Designing a minibinder for MK0488

How does a small protein grip a site where greasy side chains, exposed backbone and charged groups lie side by side? Covering the greasy parts pays, but every polar group stripped of water needs a new partner. Protein MK0488 from Methanopyrus kandleri poses this problem.

The target sequence: MGEKLTLEEGEFLVRLARKAIVHYLESGKKIEEKPPTQRLAEKRGVFVTLKKYPDDELRGCIGFPEPIKPLVEATVEAAISAATGDPRFPPMRDPSEMEEIKIEVSVLTPPKKLEVDNPKEYVEKIEIGRHGIIVRRGARSGLLLPQVPVEEGWDEIEFLSHACLKAGLPPDWWCSPDCEIYVFEAQVFEEEEPEGPVRERDLAEEQ

The starting binder, with three helices and a C-terminal tail: QSLVEILFQQFEFLDKQGRMTEELREMKKKFIDMVENGGYTEEELREIMMEFVQVAQRDYGLWFPFI

This is the structural model for those sequences.
């Protein structure tokens, strides 16, 4: 179930993410918000991305790919984690840092396993600017959002290879007959500048 | 900030949140031993970060979707 959100619903999530981070940094507690629509109450995967403005340098990106939590709750947790729990960056401590941060919220369709007869079908079925992917081998997994290969200028093979590397696997592991690959799509809502207007990205057009 | 400083801060942050599992404690111990003994490489530090990320994904559902 991957019903599309309206721009208004996406804007709600972006504003919620900002409120959640500031509230947490000030009080140490998670904000509680009632979802204003039924779609925002449903279980969905979500990622929150924090970027420094104006250079768009990554500051944190954390999320839940599986639809196991209500979207509002998942967005709050992902936002706080992106600001404070991304091991690539120091935990954010001062809420004023958010004044230089743009927020992007990616709302995912449920990940679906790609069934293939042979690995080269992955290259044919995965679409840059449309699909995010998850590579899995037992307890090891790696996920890349659909905007990542667009931003990096990767083709399908590079996309697959980097997803394997992220899982701690050889870059050609996607060629293994035991490879498990899942695909998903995302609606990506972003602030145009810190606390500014929210728009939905069109990844296919950005290619 | 160096990767060493970032990893120290992240382990400290998890501890304050009560999220240190036994596996994460073992990971922190390995990291501290490596730093105190010296002679570590940046690749060795990245390996610890990758293990940290995999455990966080498994135990907390936290996923890091960028490079």
């Amino acid at each position: 179930m991957g019903e599309k959100l309206t721009l208004e619903e996406g804007e709600f999530l972006v504003r919620l993410a900002r409120k959640a981070i500031v509230h947490y940094l000030e009080s140490g507690k998670k904000i509680e918000e009632k979802p204003p629509t039924q779609r925002l109450a449903e279980k969905r995967g979500v990622f929150v991305t924090l970027k420094k403005y104006p250079d768009d340098e990554l500051r944190g990106c954390i999320g839940f790919p599986e639809p196991i939590k209500p979207l509002v709750e998942a967005t709050v947790e992902a936002a706080i984690s992106a600001a404070t729990g991304d091991p690539r960056f120091p935990p954010m401590r001062d809420p004023s840092e958010m004044e230089e941060i743009k927020i992007e919220v990616s709302v995912l369709t449920p990940p679906k396993k790609l069934e293939v007869d042979n690995p080269k079908e992955y290259v044919e079925k995965i679409e840059i600017g449309r699909h995010g992917i998850i590579v899995r081998r037992g307890a090891r997994s790696g996920l890349l959002l659909p905007q990542v290969p667009v931003e990096e200028g990767w083709d399908e093979i590079e996309f697959l290879s980097h997803a394997c590397l992220k899982a701690g696997l050889p870059p050609d592991w996607w060629c293994s007959p035991d490879c498990e690959i899942y695909v998903f799509e995302a609606q990506v809502f972003e602030e145009e500048e810190p606390e500014g207007p929210v728009r939905e990205r069109d990844l296919a057009e950005e290619q | 900030q160096s990767l060493v400083e970032i990893l120290f801060q992240q382990f400290e942050f998890l501890d304050k949140q009560g999220r240190m599992t036994e596996e994460l404690r073992e990971m922190k111990k390995k990291f501290i031993d490596m730093v105190e003994n010296g002679g570590y490489t940046e690749e060795e530090l990245r390996e610890i970060m990758m293990e940290f990320v995999q455990v966080a994904q498994r135990d907390y559902g936290l996923w890091f979707p960028f490079i």

All structures and outcomes here are model predictions, and experiments might show otherwise. Each variant is made from the current lead and compared with it.

Problem. In the binder's tail, L62 rests against target I62 and F64, and P65 against target F47, C61 and L145. Should L62D/P65V bind worse than the starting design?

Solution. Yes, it is predicted to bind worse and is dropped. No reliable pose emerges. Putting a charge beside hydrophobic residues may be costly, but either replacement could be responsible.

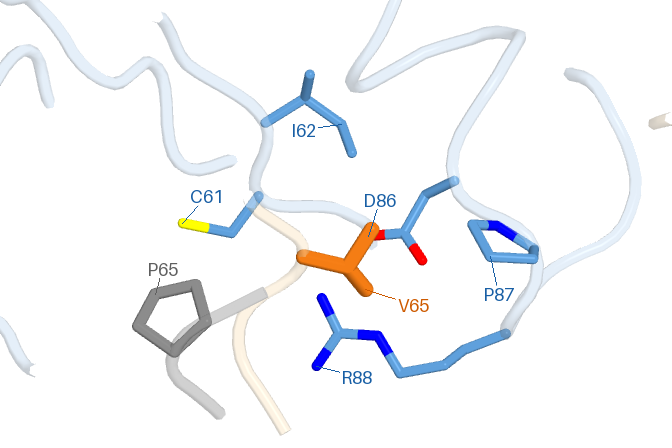
P65V near target C61, I62 and R88, with the old binder laid onto the new pose, the old side chain gray, the new one orange and target residues blue. In every panel, a dashed line is a polar contact in that particular model; the text counts only contacts that most of the models share.

Problem. Binder M49, in helix 3, touches target R88, while the tail's P65 meets target F47, C61 and L145. Would M49Q/P65G hold on more firmly?

Solution. Yes, the predicted hold is firmer, and this becomes the current lead. Q49 hydrogen-bonds to the backbone of target P87, and the G65 backbone bonds to target R88 and the C61 backbone. Glycine offers flexibility and an amide hydrogen that proline lacks, which may help, although Q49 could contribute too.

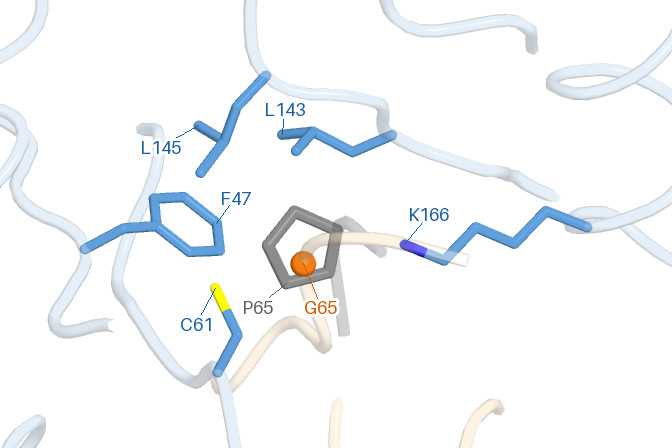
P65G among target F47, C61 and L145.

Problem. Binder Q10, in helix 1, touches target G85, P87 and P91 and bonds to the backbone of D86 and F89. What verdict describes the predicted effect of Q10K?

Solution. Decline. The current lead stays. There is no trustworthy pose to inspect, but a long, charged side chain may fit poorly against this target loop.

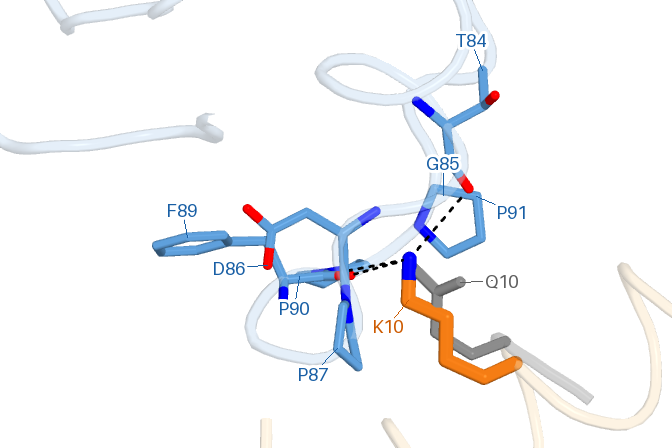
Q10K beside target D86, P87 and F89.

Problem. Binder Q9, in helix 1, touches target P91, while M27, in helix 2, has no lasting target contact. Does Q9D/M27L leave binding intact?

Solution. Yes, predicted binding is essentially untouched, and the pair is not adopted. D9 still meets target P91 and L27 still lacks a steady partner, which may explain the tolerance.

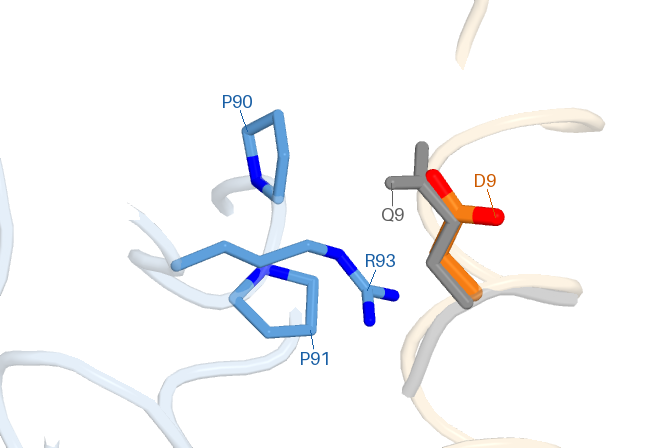
Q9D near target P90, P91 and R93.

Problem. Binder R19, in a loop, has no steady target partner, while Q57, in helix 3, hydrogen-bonds to target S141. Is R19H/Q57N bad news?

Solution. Yes, predicted binding suffers, and the variant is set aside. Its pose is uncertain. The shorter asparagine might fail to reach target S141, but its effect cannot be separated from the histidine's.

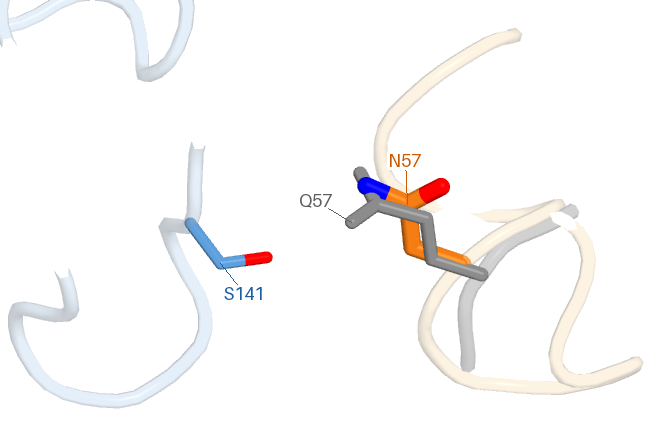
Q57N beside target S141.

Problem. Binder M50, in helix 3, grazes target L165 through G168. The tail's F66 fills a pocket of target T49, K51, L58, C61, L145, Q147, V148 and E151. Should M50F/F66Y bind worse?

Solution. No, it is expected to bind about the same, so the current lead stands. F50 lies against target R140, A167 and G168, and Y66 hydrogen-bonds to target E151. However, binder I6 loses target R88, F89 and P90, perhaps cancelling those gains.

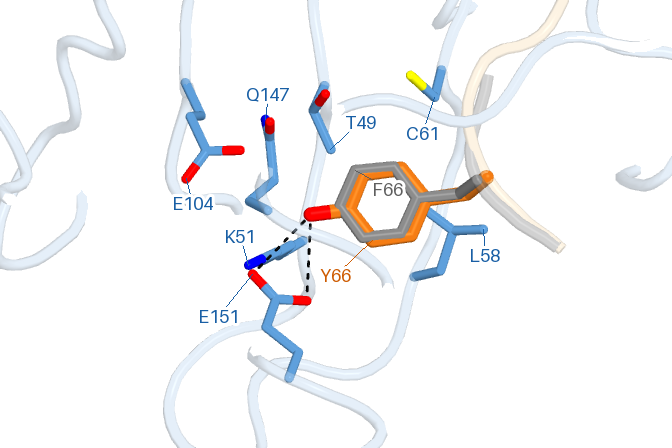
F66Y among target K51, L58 and E151.

Problem. Binder I6, in helix 1, leans on target R88, F89 and P90, while F66 occupies its pocket. Would I6G/F66I grip more firmly?

Solution. No, the modelled grip is weaker, and neither replacement is kept. No dependable pose is found. Removing one side chain and shrinking another plausibly sacrifices packing in two places.

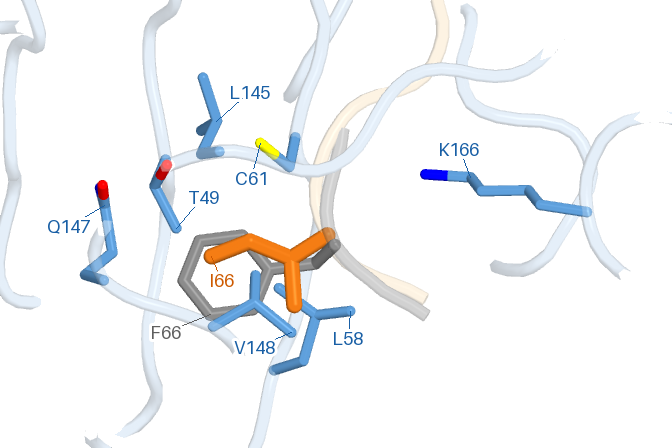
F66I among target T49, L58 and V148.

Problem. The tail's W63 contacts target F47, P65, I134, S141 and L143 and pairs backbones with target G63. Binder F66 sits near target K51 and E151. What is predicted for W63F/F66Y?

Solution. Improvement. Both replacements enter the current lead. F63 keeps all those contacts except target I134, and Y66 hydrogen-bonds to target K51 and E151. A hydroxyl seems suited to these charged neighbours, yet F66Y brings no net gain alongside M50F, so the smaller ring at 63 may matter too.

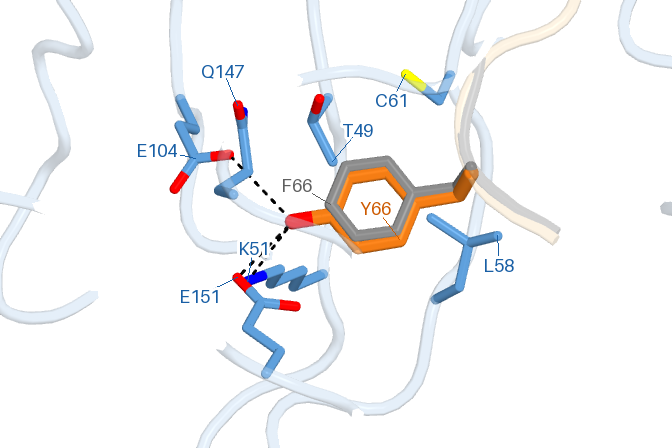
F66Y near target K51, E104 and E151.

Problem. Binder Q57 bonds to target S141, and the tail's F64 covers target I62, D86 and P87. Does Q57S/F64G preserve binding?

Solution. No, it impairs predicted binding and is discarded. S57 only brushes target S141, and G64 retains just a backbone bond to target K166. Lost hydrogen bonding, lost packing or both are likely responsible.

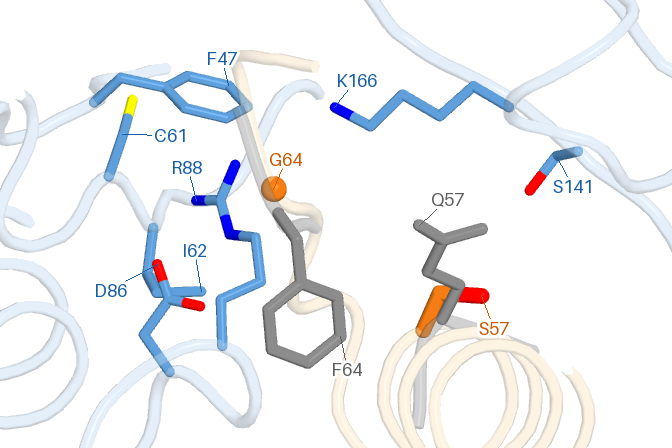
F64G and Q57S with target I62, D86, S141 and K166.

Problem. Binder F13, in helix 1, lightly touches target T84, while Y66 fills its pocket and bonds to target K51 and E151. Is F13L/Y66K bad news?

Solution. Probably: predicted binding appears to suffer, and the current lead stays. L13 rests on target T84. K66 forms salt bridges with target E104 and E151, but loses L145 and approaches the positive K51 and R201. Repulsion and the missing ring may outweigh the attraction.

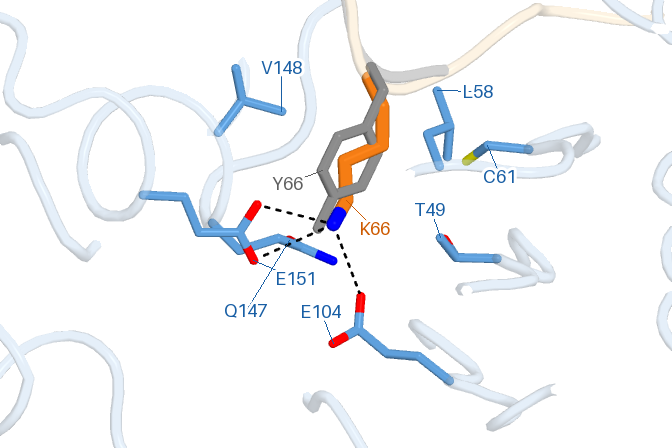
Y66K among target L58, E104 and E151.

Problem. Binder Q54, in helix 3, touches target R140 and bonds to the S141 backbone. Binder F64 meets target I62, D86 and P87. Should Q54V/F64M bind worse?

Solution. No, it is predicted to bind better and becomes the current lead. V54 merely skims target A139, while M64 keeps target I62 and P87 and adds packing against R88 and K166. Flexible methionine may fit here better than a rigid ring, though the pair shares the credit.

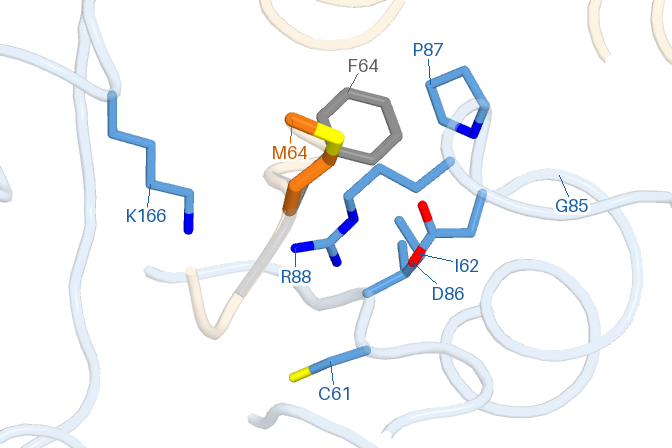
F64M among target I62, P87, R88 and K166.

Problem. Binder Q10 bonds to the backbone of target D86 and F89, and F63 lies on target F47, P65, S141 and L143. Would Q10Y/F63L hold more firmly?

Solution. No, far less firmly in the prediction, so it is rejected. Y10 touches target G85 and P87 without those hydrogen bonds, and binder F13 loses target P91 and R93. L63 keeps the same partners. Bulk at 10 or the loss of a flat ring at 63 could be to blame.

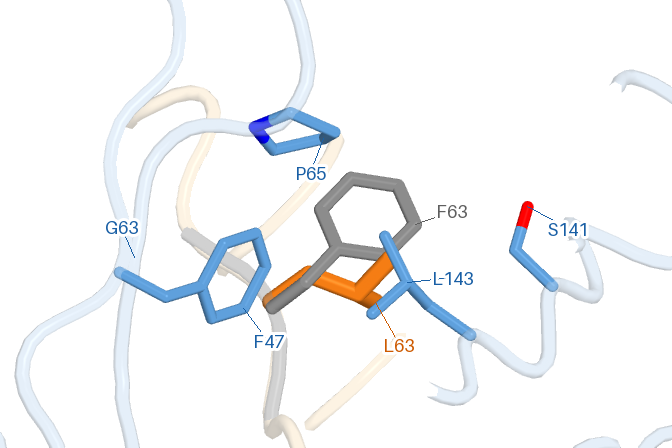
F63L against target F47, P65 and L143.

Problem. Besides making its two backbone bonds, binder Q10 contacts target G85, P87 and P91. Which word sums up the predicted effect of Q10A?

Solution. Improvement. Alanine joins the current lead. It touches only target P87, while binder I6 gains target P87, Q9 gains target P91 and F13 gains target S81, although some other helix 1 contacts disappear. A small side chain may let the helix settle better, which also fits the lysine and tyrosine results.

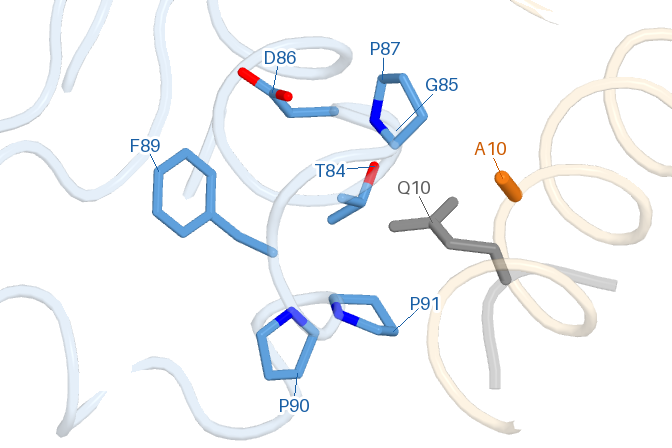
Q10A beside target G85, D86 and P87.

Problem. Binder V54 touches target A139, and M64 nestles against target P87, R88 and K166. Does V54Y/M64Q leave binding intact?

Solution. No, computed binding weakens, and the current lead holds. Y54 adds target R140, but the Q64 side chain touches only target R88. A polar amide may be a poor substitute for methionine here, though the larger residue at 54 could also hurt.

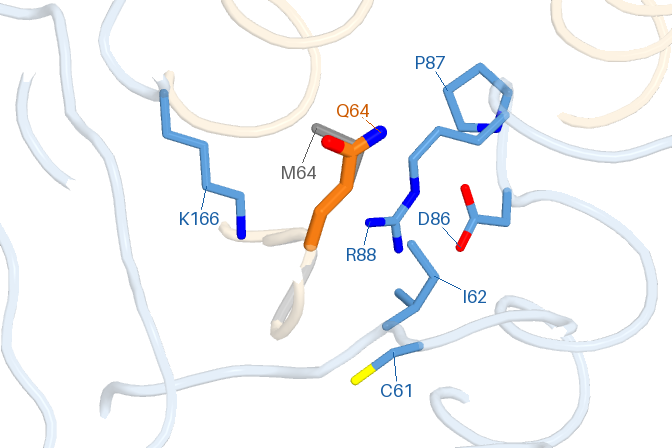
M64Q near target P87, R88 and K166.

Problem. Binder M50 lies on target A167 and G168, and M64 on target P87, R88 and K166. Does M50F/M64F spell trouble?

Solution. Yes, predicted binding suffers greatly, and both methionines stay. F50 adds target R140, while binder F64 trades packing with target R88 and K166 for I62 and D86. Binder I6 loses target F89 and P90, and Q49 loses its bond to target P87. Together the rings may shift the helices away from that loop.

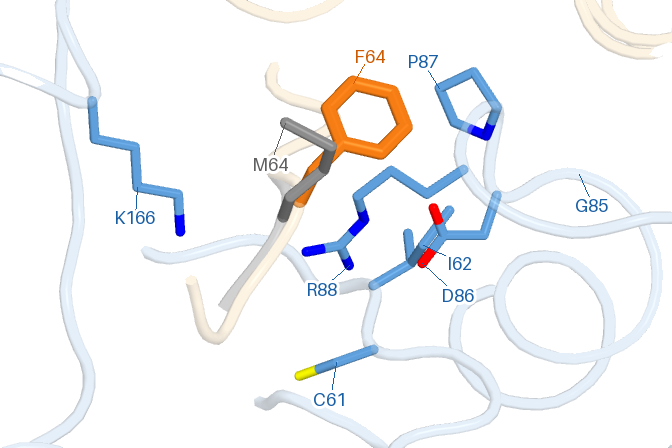
M64F among target I62, D86 and P87.

Problem. Binder Q9 touches target P91, and F13 spans target S81, T84 and G85. Should Q9L/F13L bind worse?

Solution. Yes, it is predicted to bind far worse and is not kept. L9 retains target P91, but L13 reaches only target T84. Binder I6 also loses target R88, and A10 loses target P87. Since position 9 tolerates aspartate, the lost ring is the likelier cause, though it is not tested alone.

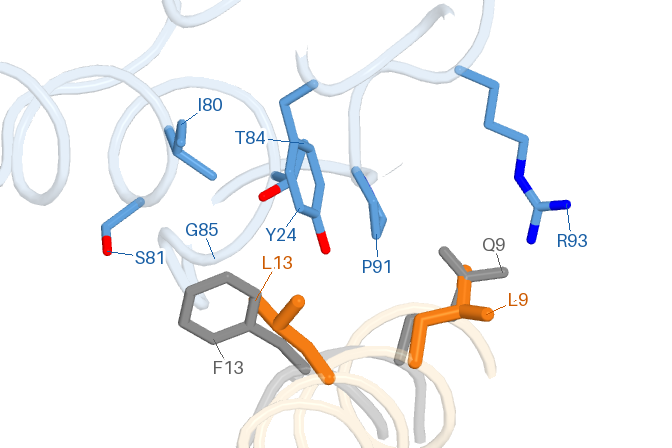
F13L and Q9L near target S81, T84, G85 and P91.

The best design overall carries Q10A/M49Q/Q54V/W63F/F64M/P65G/F66Y and is predicted to bind far better than the start, with a confidently modelled interface.

Its sequence: QSLVEILFQAFEFLDKQGRMTEELREMKKKFIDMVENGGYTEEELREIQMEFVVVAQRDYGLFMGYI

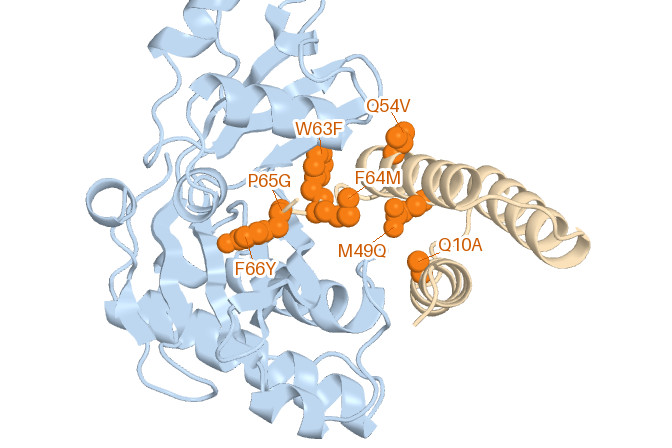
The final complex, with the target pale blue, the binder pale orange and side chains that differ from the start as orange spheres.

What, then, does this target want? The predictions favor a binder whose tail carries much of the interface: phenylalanine at 63 against target F47 and L143, flexible methionine at 64 against target P87, R88 and K166, and glycine at 65 pairing with the target backbone. At 66 they favor an aromatic ring, with tyrosine able to bond to target K51, E104 and E151. These preferences come from paired replacements, so individual credit remains uncertain.

On the binder's helices, the predictions favor small alanine at 10 between hydrophobic I6 and aromatic F13, with glutamines at 49 and 57 reaching the backbone of target P87 and S141. They count against lysine at 10 and, less directly, against bulk there, charge at 62, shortening 57, glycine or glutamine at 64, and removing the rings at 13, 63 or 66.